# Reading nanobody mutations against a Fibrobacter restriction enzyme domain protein

The target is a type I restriction enzyme R protein N-terminal domain-containing protein from Fibrobacter: MTHDTLFDPIRKKEVPATPEEHVRQVTVRYLLDVVKVPEHLIAVEFPLSSIDVKTADRVDIMVHNFRAGAPLDKPWLLVECKAPGEYTWPVLQQQLNKYLQILTPNYVMLALGDCVRYFELDSVTHRFKKIECLPVFG

The starting binder is a nanobody: EVQLVESGGGVVQPGGSLRLSCVASRIRVKGYVVAWYRQTPGNQRDWLATIYWPEYGFYADSVKGRFTVSRDNAKNTVYLQMNSLRPEDTALYYCRDWFGGYWGQGTLVTVSS

This is the structural model for those sequences.
């Protein structure tokens, strides 16, 4: 099953090896090994209905904030994953705007097959600014 | 940080082949995602290909079928094999950590008779 599935270490199961799934799984590995995010704080395919019952949207990867009592709608990181040719910038922006109406993450990561973009929430302006990389978690 | 160094550029005739190397000096390329780009004077860098672990590659339409990415973990090296080269492939070629990093000097490929 090696080239038809990928093992997802967060969900503890084999998942179909679509182009987007390849992007999602290398991103999870990066979060664990490089950003040093604790495994229990990573959610894959997180249902936003857990926060707002009016939506069926799911977030590709979310990193919960580690502080005790941290609100569920204020995660540390929101990640959107796309394979090359599976997005346009206007559609991606519209999707992100929907998520950001519900979530207030410290960081946003766009894991796109041809590039990666990172953003940090400016606590003063409440706008996201582009940054070159994520900080080490903590 | 991640330091990736491109090499293997040169002059080849149309229809020829060339293999570029991308060597990681401070990190192992196993588990890393490397992307290749090229640039002509006065233009933005164009994405060409990305290699995911272990050998899963994405390719831009302009090079699909002619270019192949691969890796050799023992040498901490990613390769870009370029076949059926055309004059429009003449450019400065870069490799980069897909998750971010600085741009290197690049390696020049010239396709001309």
């Amino acid at each position: 099953m090696t080239h038809d599935t990928l093992f997802d270490p967060i969900r503890k199961k084999e998942v179909p090896a679509t182009p987007e799934e390849h992007v999602r799984q290398v991103t999870v590995r990066y979060l664990l090994d490089v950003v040093k995010v604790p495994e229990h704080l990573i959610a894959v395919e997180f249902p936003l209905s857990s926060i707002d019952v009016k939506t069926a949207d799911r977030v590709d990867i979310m990193v919960h904030n580690f502080r005790a009592g941290a609100p569920l709608d204020k995660p540390w990181l929101l990640v959107e994953c796309k394979a090359p040719g599976e997005y346009t910038w206007p559609v991606l922006q519209q999707q992100l705007n929907k998520y950001l109406q519900i979530l207030t993450p410290n960081y946003v990561m766009l894991a796109l097959g041809d590039c990666v973009r990172y953003f940090e929430l400016d606590s003063v302006t409440h706008r996201f600014k582009k940054i070159e990389c994520l900080p080490v978690f903590g | 940080e991640v330091q990736l160094v491109e090499s293997g550029g040169g002059v080849v005739q149309p229809g020829g082949s060339l293999r570029l190397s991308c060597v990681a000096s401070r990190i192992r390329v196993k588990g890393y995602v490397v992307a290749w780009y090229r640039q002509t004077p006065g233009n933005q860098r164009d994405w060409l290909a990305t290699i995911y672990w272990p050998e899963y590659g994405f390719y831009a339409d302009s090079v699909k079928g002619r270019f192949t990415v691969s890796r050799d973990n023992a040498k901490n090296t990613v390769y870009l094999q370029m076949n059926s080269l055309r004059p429009e492939d003449t450019a400065l070629y870069y490799c980069r950590d897909w998750f971010g990093g600085y741009w290197g000097q690049g390696t020049l490929v010239t396709v001309s008779s």

The target's site combines a helical surface (Pro19, His22, Val23, Val26, Thr27, Arg29, Tyr30, Asp33), strand residues (Met109, Val116, Tyr118) and loop residues (Pro84, Gly113, Asp114, Cys115, Glu132). Numbering is sequential along each chain and follows no antibody scheme.

All structures and binding effects here are computed, not measured. Each design mutates the parent, meaning the best binder so far, and is compared with it.

## 1. What follows from Tyr32 to Trp, Val33 to Lys, Phe58 to Leu and Gly100 to Tyr?

The design is far inferior by the score, and no reliable complex is predicted. In the parent, Val33 of CDR1 rests on target Val26, while Phe58 of CDR2 covers target Pro19, Val23, Ala83, Pro84 and Gly113. A charged lysine may suit its nonpolar neighbor poorly, but the four mutations cannot be separated.

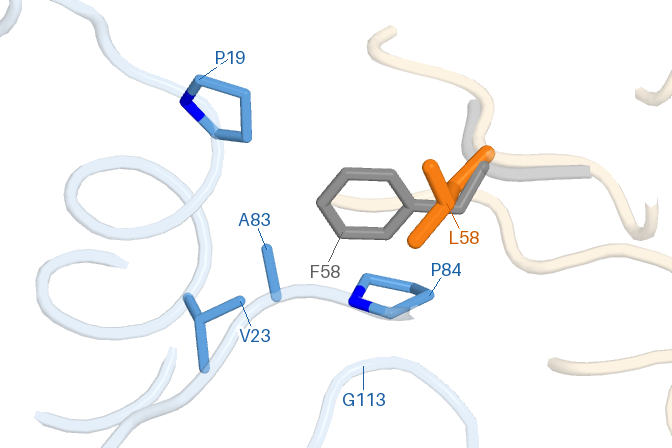
Phe58 to Leu is overlaid on the parent's pose near target Pro19, Val23 and Pro84, with the old side chain gray, the new one orange and target residues blue. In every panel, a dashed line is a polar contact in that particular model; a bond that most other predictions lack is treated as absent in the text.

## 2. How do Thr50 to Tyr, Tyr56 to Ile, Trp98 to Leu and Phe99 to Trp fare?

By the score they are far inferior, leaving the binding pose uncertain. The parent's Thr50 and Trp98 both hydrogen-bond to the backbone of target Gly113, and Tyr56 meets target His22. Phe99 in CDR3 lies against target Val26, Thr27, Tyr30 and Met109. Resizing so many contacting side chains together plausibly spoils the fit.

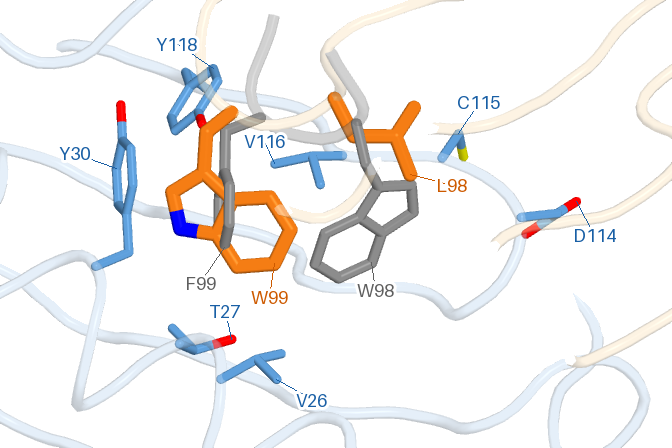
Phe99 to Trp and Trp98 to Leu are overlaid on the parent's pose beside target Val26, Tyr30, Cys115 and Val116.

## 3. What does Tyr52 to Trp do?

This single mutation is far inferior by the score. Tyr52 in CDR2 sits against target His22, Val23 and Val26, whereas the tryptophan design finds no dependable pose. Both residues are aromatic, so the likely difficulty is the size or shape of the double ring.

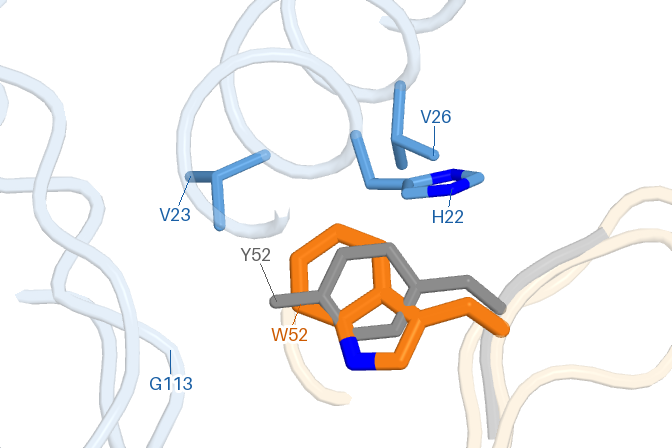
Tyr52 to Trp appears with target His22, Val23, Val26 and Gly113.

## 4. What comes of Gly31 to Arg, Thr50 to Gly, Tyr56 to Met and Phe99 to Tyr?

The result is far inferior by the score, with no trustworthy placement on the target. Gly31 has no steady contact to lose, but glycine at 50 removes the hydroxyl available to target Gly113. Position 56 loses its ring, and position 99 brings a hydroxyl to a largely nonpolar patch. Any of these could contribute.

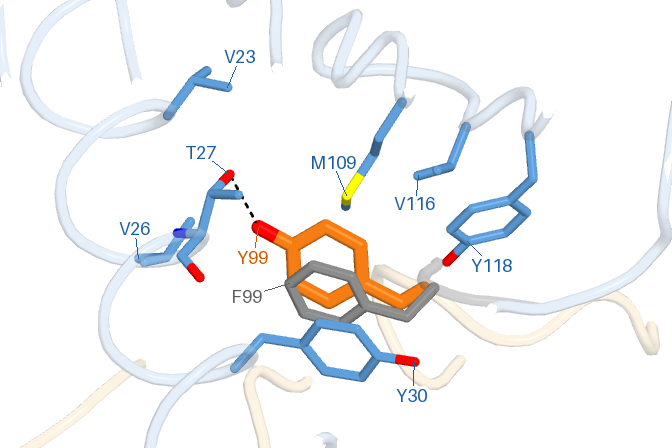
Phe99 to Tyr is shown among target Val26, Thr27, Tyr30 and Met109.

## 5. How does Trp98 to Ile compare with the parent?

It is inferior by the score. Trp98 in CDR3 reaches target Val23, Ala111, Gly113, Cys115 and Val116, and hydrogen-bonds to the Gly113 backbone. Isoleucine, smaller and lacking a side-chain donor, keeps only Cys115 and Val116. The binder's Phe99 picks up target Val116, apparently too little compensation in this parent.

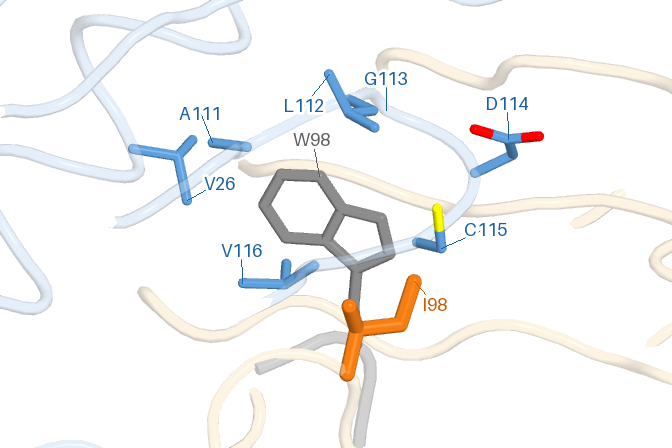
Trp98 to Ile is drawn beside target Ala111, Gly113, Cys115 and Val116.

## 6. What happens with Tyr32 to Thr, Glu55 to Asp, Phe58 to Glu and Trp98 to Ile?

The score rates this design far inferior, and its pose is unresolved. In the parent, Tyr32 only grazes target Val34, and Glu55 has no lasting contact. Since Ile98 alone still gives a pose, the other mutations probably add harm. One suspect is Glu58, which puts charge where a ring covered target Pro19, Val23 and Pro84.

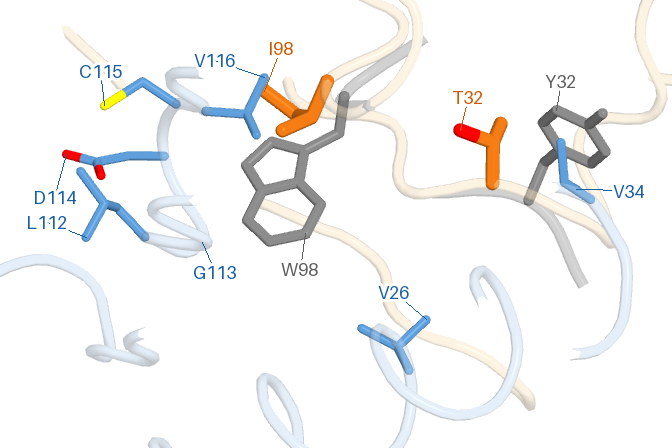
Trp98 to Ile and Tyr32 to Thr are shown with target Val26, Val34, Gly113 and Val116.

## 7. What is the effect of Gly31 to Tyr and Val33 to Ala?

The pair is far superior by the score and is carried forward. Neither new residue touches the target steadily, and position 33 gives up target Val26. Between them, however, the binder's Tyr32 now packs against target Val26 and Arg29 and hydrogen-bonds to target Asp33. This seems to outweigh a lost hydrogen bond from framework Tyr37 to the target Asp114 backbone. The mutations may reshape CDR1 to present Tyr32, though neither can be credited alone.

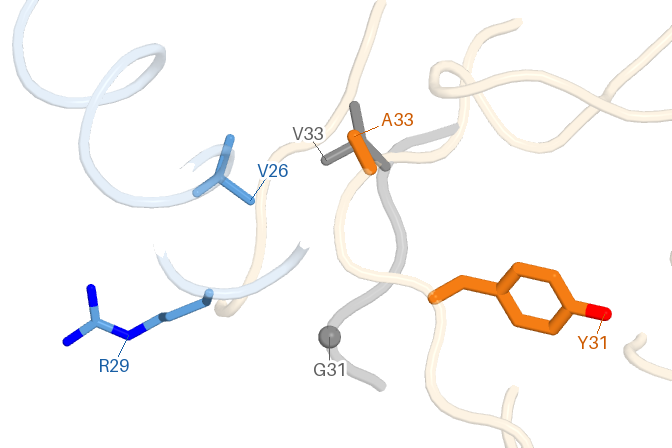
Val33 to Ala and Gly31 to Tyr appear near target Val26 and Arg29.

## 8. Where does Tyr32 to Asp lead?

It leads to a design far inferior by the score. Tyrosine lies against target Val26, Arg29, Asp33 and Val34, with its hydrogen bond to Asp33. Aspartate forms a salt bridge with target Arg29 but also brings negative charge close to target Asp33. Repulsion and lost ring packing probably cost more than the salt bridge and the added contacts of binder Tyr56 and Phe58 return.

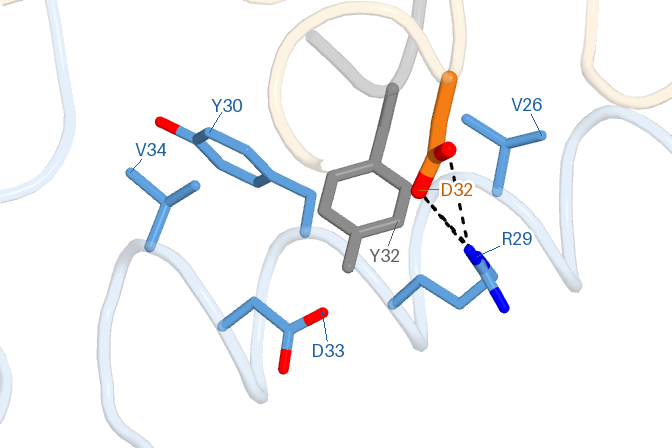
Tyr32 to Asp is drawn with target Val26, Arg29, Asp33 and Val34.

## 9. What results from Phe99 to Glu?

Glutamate is far inferior by the score, and no convincing complex emerges. Phe99 fills the patch formed by target Val26, Thr27, Tyr30 and Met109, while its backbone hydrogen-bonds to target Tyr118. A carboxylate there would have to shed water with no positive partner among those residues, a likely reason for the loss.

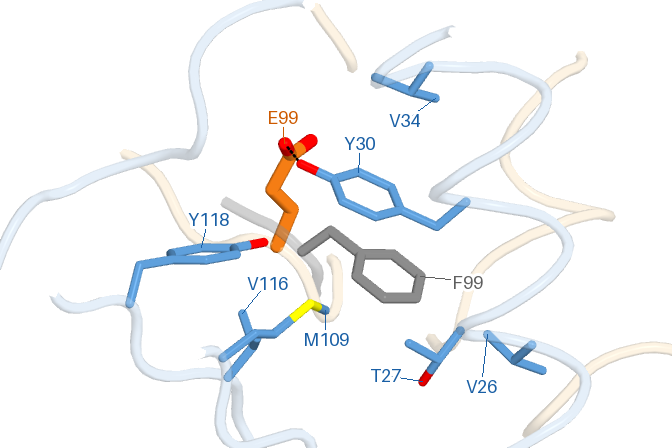
Phe99 to Glu is shown against target Val26, Tyr30, Met109 and Tyr118.

## 10. How does Trp53 to Arg turn out?

By the score it is far inferior, with no settled pose. Trp53 in CDR2 packs against target Arg29, and an electron-rich ring is a good neighbor for a positive side chain. Arginine removes that ring and may repel the target's own arginine.

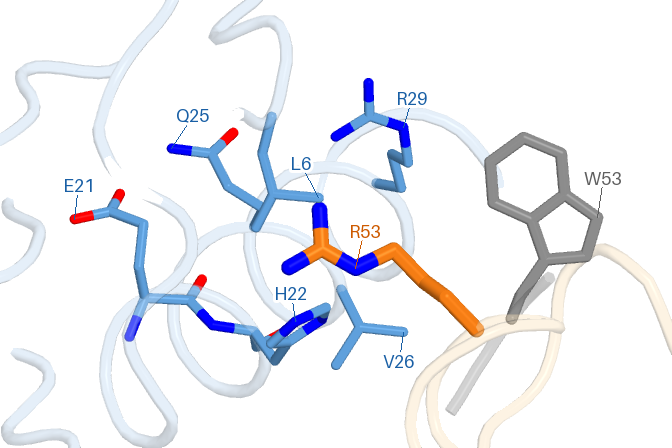
Trp53 to Arg is overlaid on the parent's pose near target Gln25, Val26 and Arg29.

## 11. What do Tyr56 to Gln and Trp98 to Glu produce?

They produce a design that is far inferior by the score and cannot be placed reliably. Gln56 replaces the ring that meets target His22. Glu98 puts charge where tryptophan covers target Ala111, Gly113, Cys115 and Val116. Both trade aromatic surface for polar groups, and their shares of the loss are unknown.

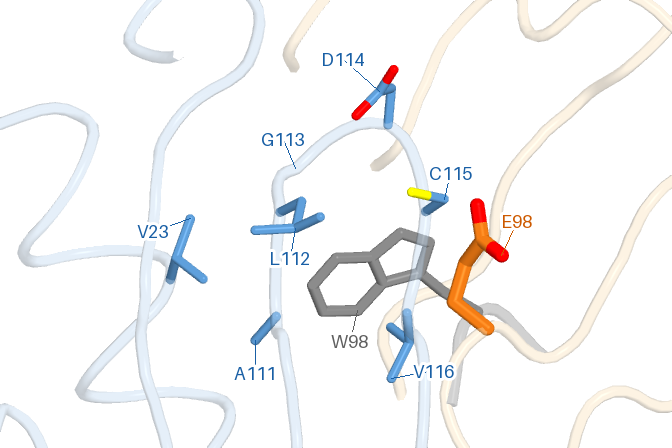
Trp98 to Glu is overlaid on the parent's pose beside target Ala111, Gly113, Cys115 and Val116.

## 12. How does the binder respond to Tyr52 to Ser and Tyr56 to His?

It becomes far inferior by the score, and its pose is in doubt. In this parent, Tyr52 covers target His22, Val23 and Val26 and hydrogen-bonds to the target Gly113 backbone. Serine is probably too short to fill that space, although the smaller, more polar ring of His56 beside target His22 may also matter.

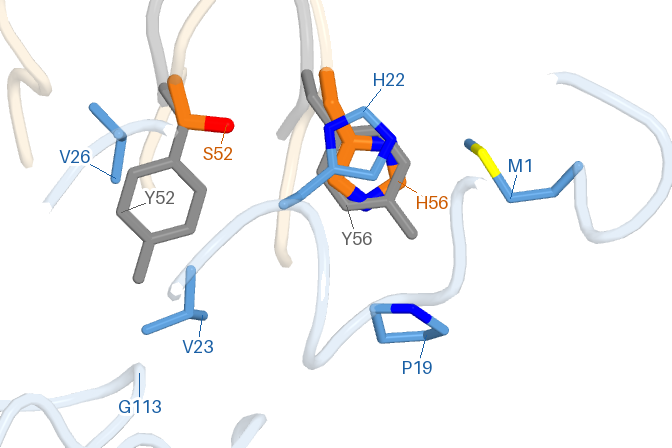
Tyr52 to Ser and Tyr56 to His appear with target Pro19, His22, Val23 and Val26.

## 13. What is the outcome of Tyr56 to Leu and Phe99 to Trp?

The combination is far inferior by the score. Leu56 keeps target His22 and adds Pro19. Trp99 retains the backbone bond to target Tyr118 and packs on target Tyr30 and Val34, but leaves Val26, Thr27 and Met109. Binder Trp98 gains target Val26, while binder Tyr32 loses target Val26 and Val34, and binder Trp53 loses target Arg29. The larger ring may sit poorly and disturb its neighbors, but Leu56 cannot be cleared.

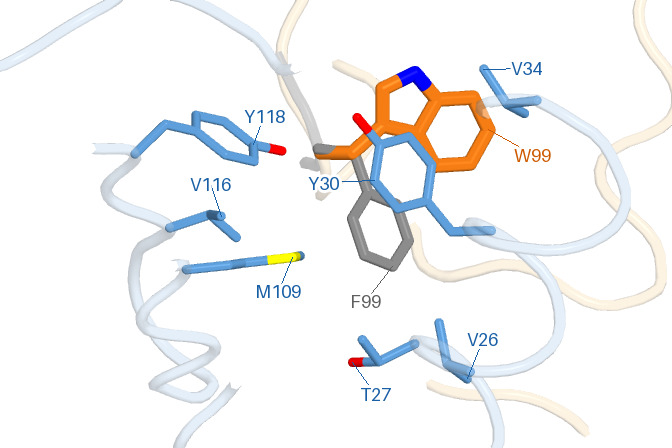
Phe99 to Trp is drawn among target Val26, Tyr30, Val34 and Met109.

## 14. What changes with Tyr52 to Phe?

The design is superior by the score and becomes the parent. Phenylalanine keeps the packing on target His22, Val23 and Val26 but drops the hydrogen bond to target Gly113, and binder Tyr32 loses target Val26. These contacts do not explain the gain. Possibly the hydroxyl costs more to bury than its bond repays.

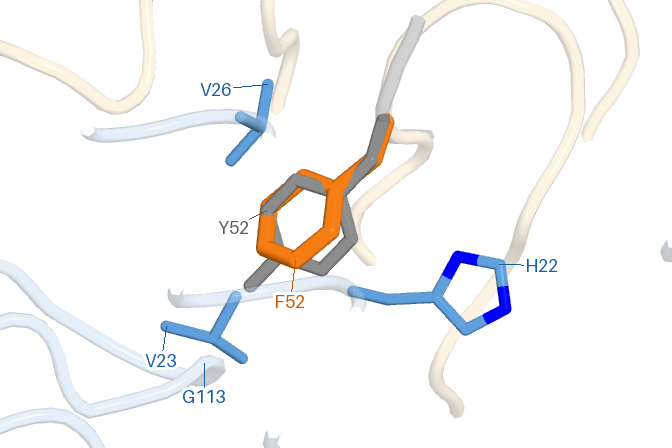
Tyr52 to Phe is shown beside target His22, Val23, Val26 and Gly113.

## 15. How does Trp98 to Ile fare in this parent?

It is about level by the score and is not kept. Isoleucine holds only target Val116, giving up Ala111, Cys115 and Gly113, hydrogen bond included. Elsewhere, binder Tyr32 gains target Tyr30, Phe99 gains target Val116, and Tyr37 regains its bond to the target Asp114 backbone. These may offset the loss. The same mutation was inferior in design 5, so its effect depends on the surrounding residues.

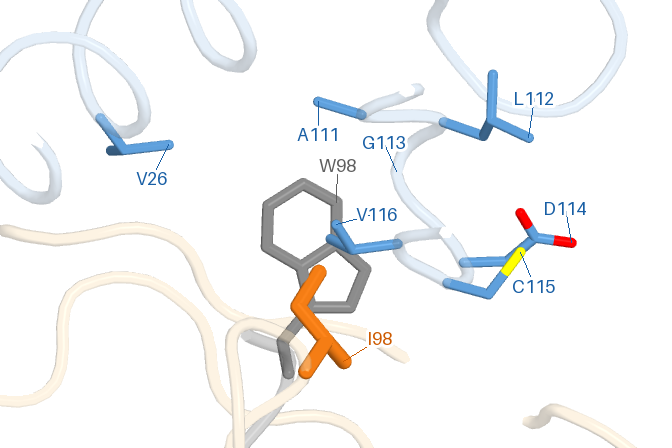
Trp98 to Ile appears with target Gly113, Asp114, Cys115 and Val116.

## 16. What follows from Phe52 to Tyr, Phe58 to Glu, Trp98 to Ile and Gly100 to Ser?

This set is far inferior by the score, with no credible pose. Tyr52 reverses a gain, Ile98 alone is neutral here, and Gly100 has no steady contact. As in design 6, Glu58 replaces a ring lying on target Pro19, Val23, Ala83 and Pro84. Charge on that nonpolar surface is again suspect, though never tested alone.

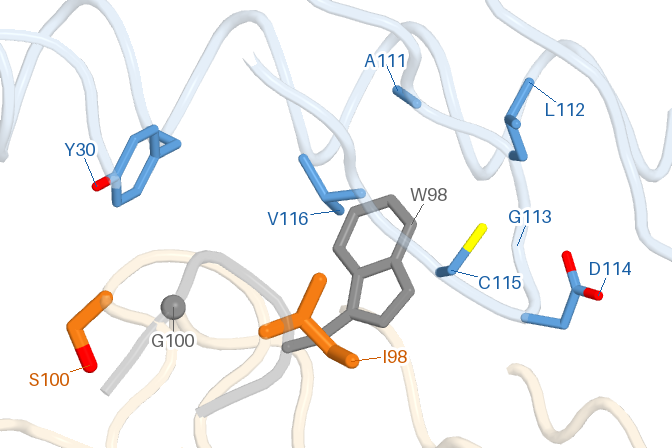
Trp98 to Ile and Gly100 to Ser are overlaid on the parent's pose near target Tyr30, Gly113 and Val116.

## 17. What comes of Glu55 to Asp, Phe58 to Val, Trp98 to Ile and Gly101 to Pro?

The design is superior by the score, and all four mutations are kept. Asp55, like the glutamate, makes no steady contact. Val58 retains only target Pro84, Ile98 touches target Gly113 and Val116 without the hydrogen bond, and Pro101 adds packing on target Glu132. Binder Tyr32 trades target Val34 for Tyr30, Phe52 gains target Gly113, and Tyr37 bonds to the target Asp114 backbone. Proline may also stiffen CDR3. Ile98 alone is neutral, which suggests the gain needs at least one of the others.

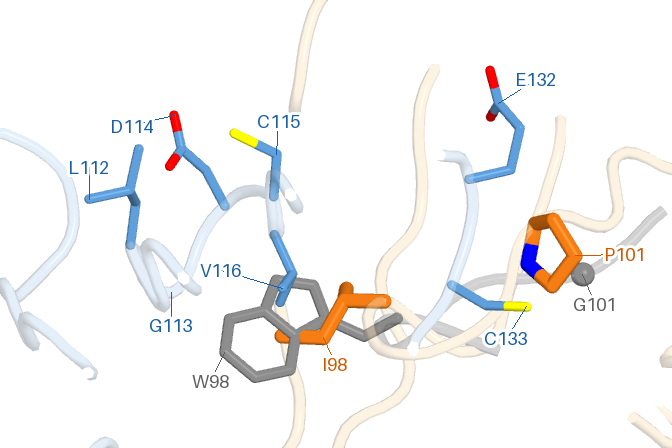
Trp98 to Ile and Gly101 to Pro are drawn with target Gly113, Val116 and Glu132.

## The resulting binder

Design 17 is the best overall, far superior to the start by the score and with a confidently predicted interface: EVQLVESGGGVVQPGGSLRLSCVASRIRVKYYAVAWYRQTPGNQRDWLATIFWPDYGVYADSVKGRFTVSRDNAKNTVYLQMNSLRPEDTALYYCRDIFGPYWGQGTLVTVSS

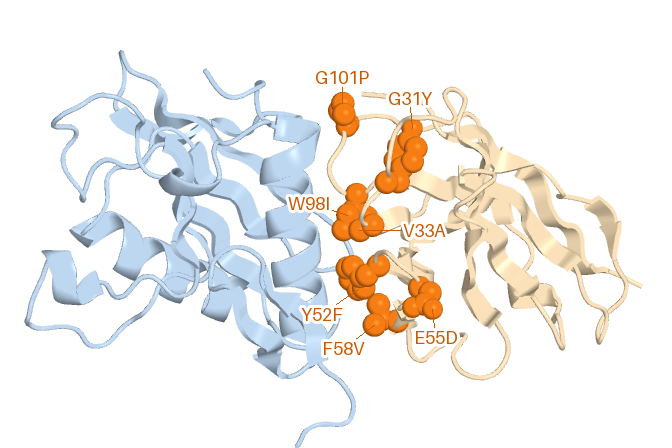
The whole final complex shows the target in pale blue and the binder in pale orange, with side chains that differ from the start as orange spheres.

## What this target wants from a binder

The predictions favor aromatic rings along the target's helical surface. Binder position 32 suits tyrosine, which packs on target Arg29 and Tyr30 and hydrogen-bonds to target Asp33; it engages once Tyr31 and Ala33 flank it. Position 52 prefers phenylalanine against target His22, Val23 and Val26, and position 53 favors tryptophan beside target Arg29. Phe99 fits target Val26, Thr27, Tyr30, Met109 and Val116, with its backbone bonded to target Tyr118. Tyr56 covers target Pro19 and His22, although its replacements are only tested in combinations.

Along the target's loops, the modelled interface keeps hydrogen bonds from binder Tyr37 and Thr50 to the backbones of target Asp114 and Gly113, with binder Trp47 resting on target Pro84 and Asp114. The smaller nonpolar Val58 and Ile98 work in the company of Asp55 and Pro101.

The predictions disfavor Asp32, Arg53, Glu99 and the bulky Trp52. Evidence from combined mutations also cautions against glutamate at 58 or 98 and tryptophan at 99. Overall, they favor uncharged, well-fitted side chains at the contact positions, even at the price of a hydrogen bond or salt bridge.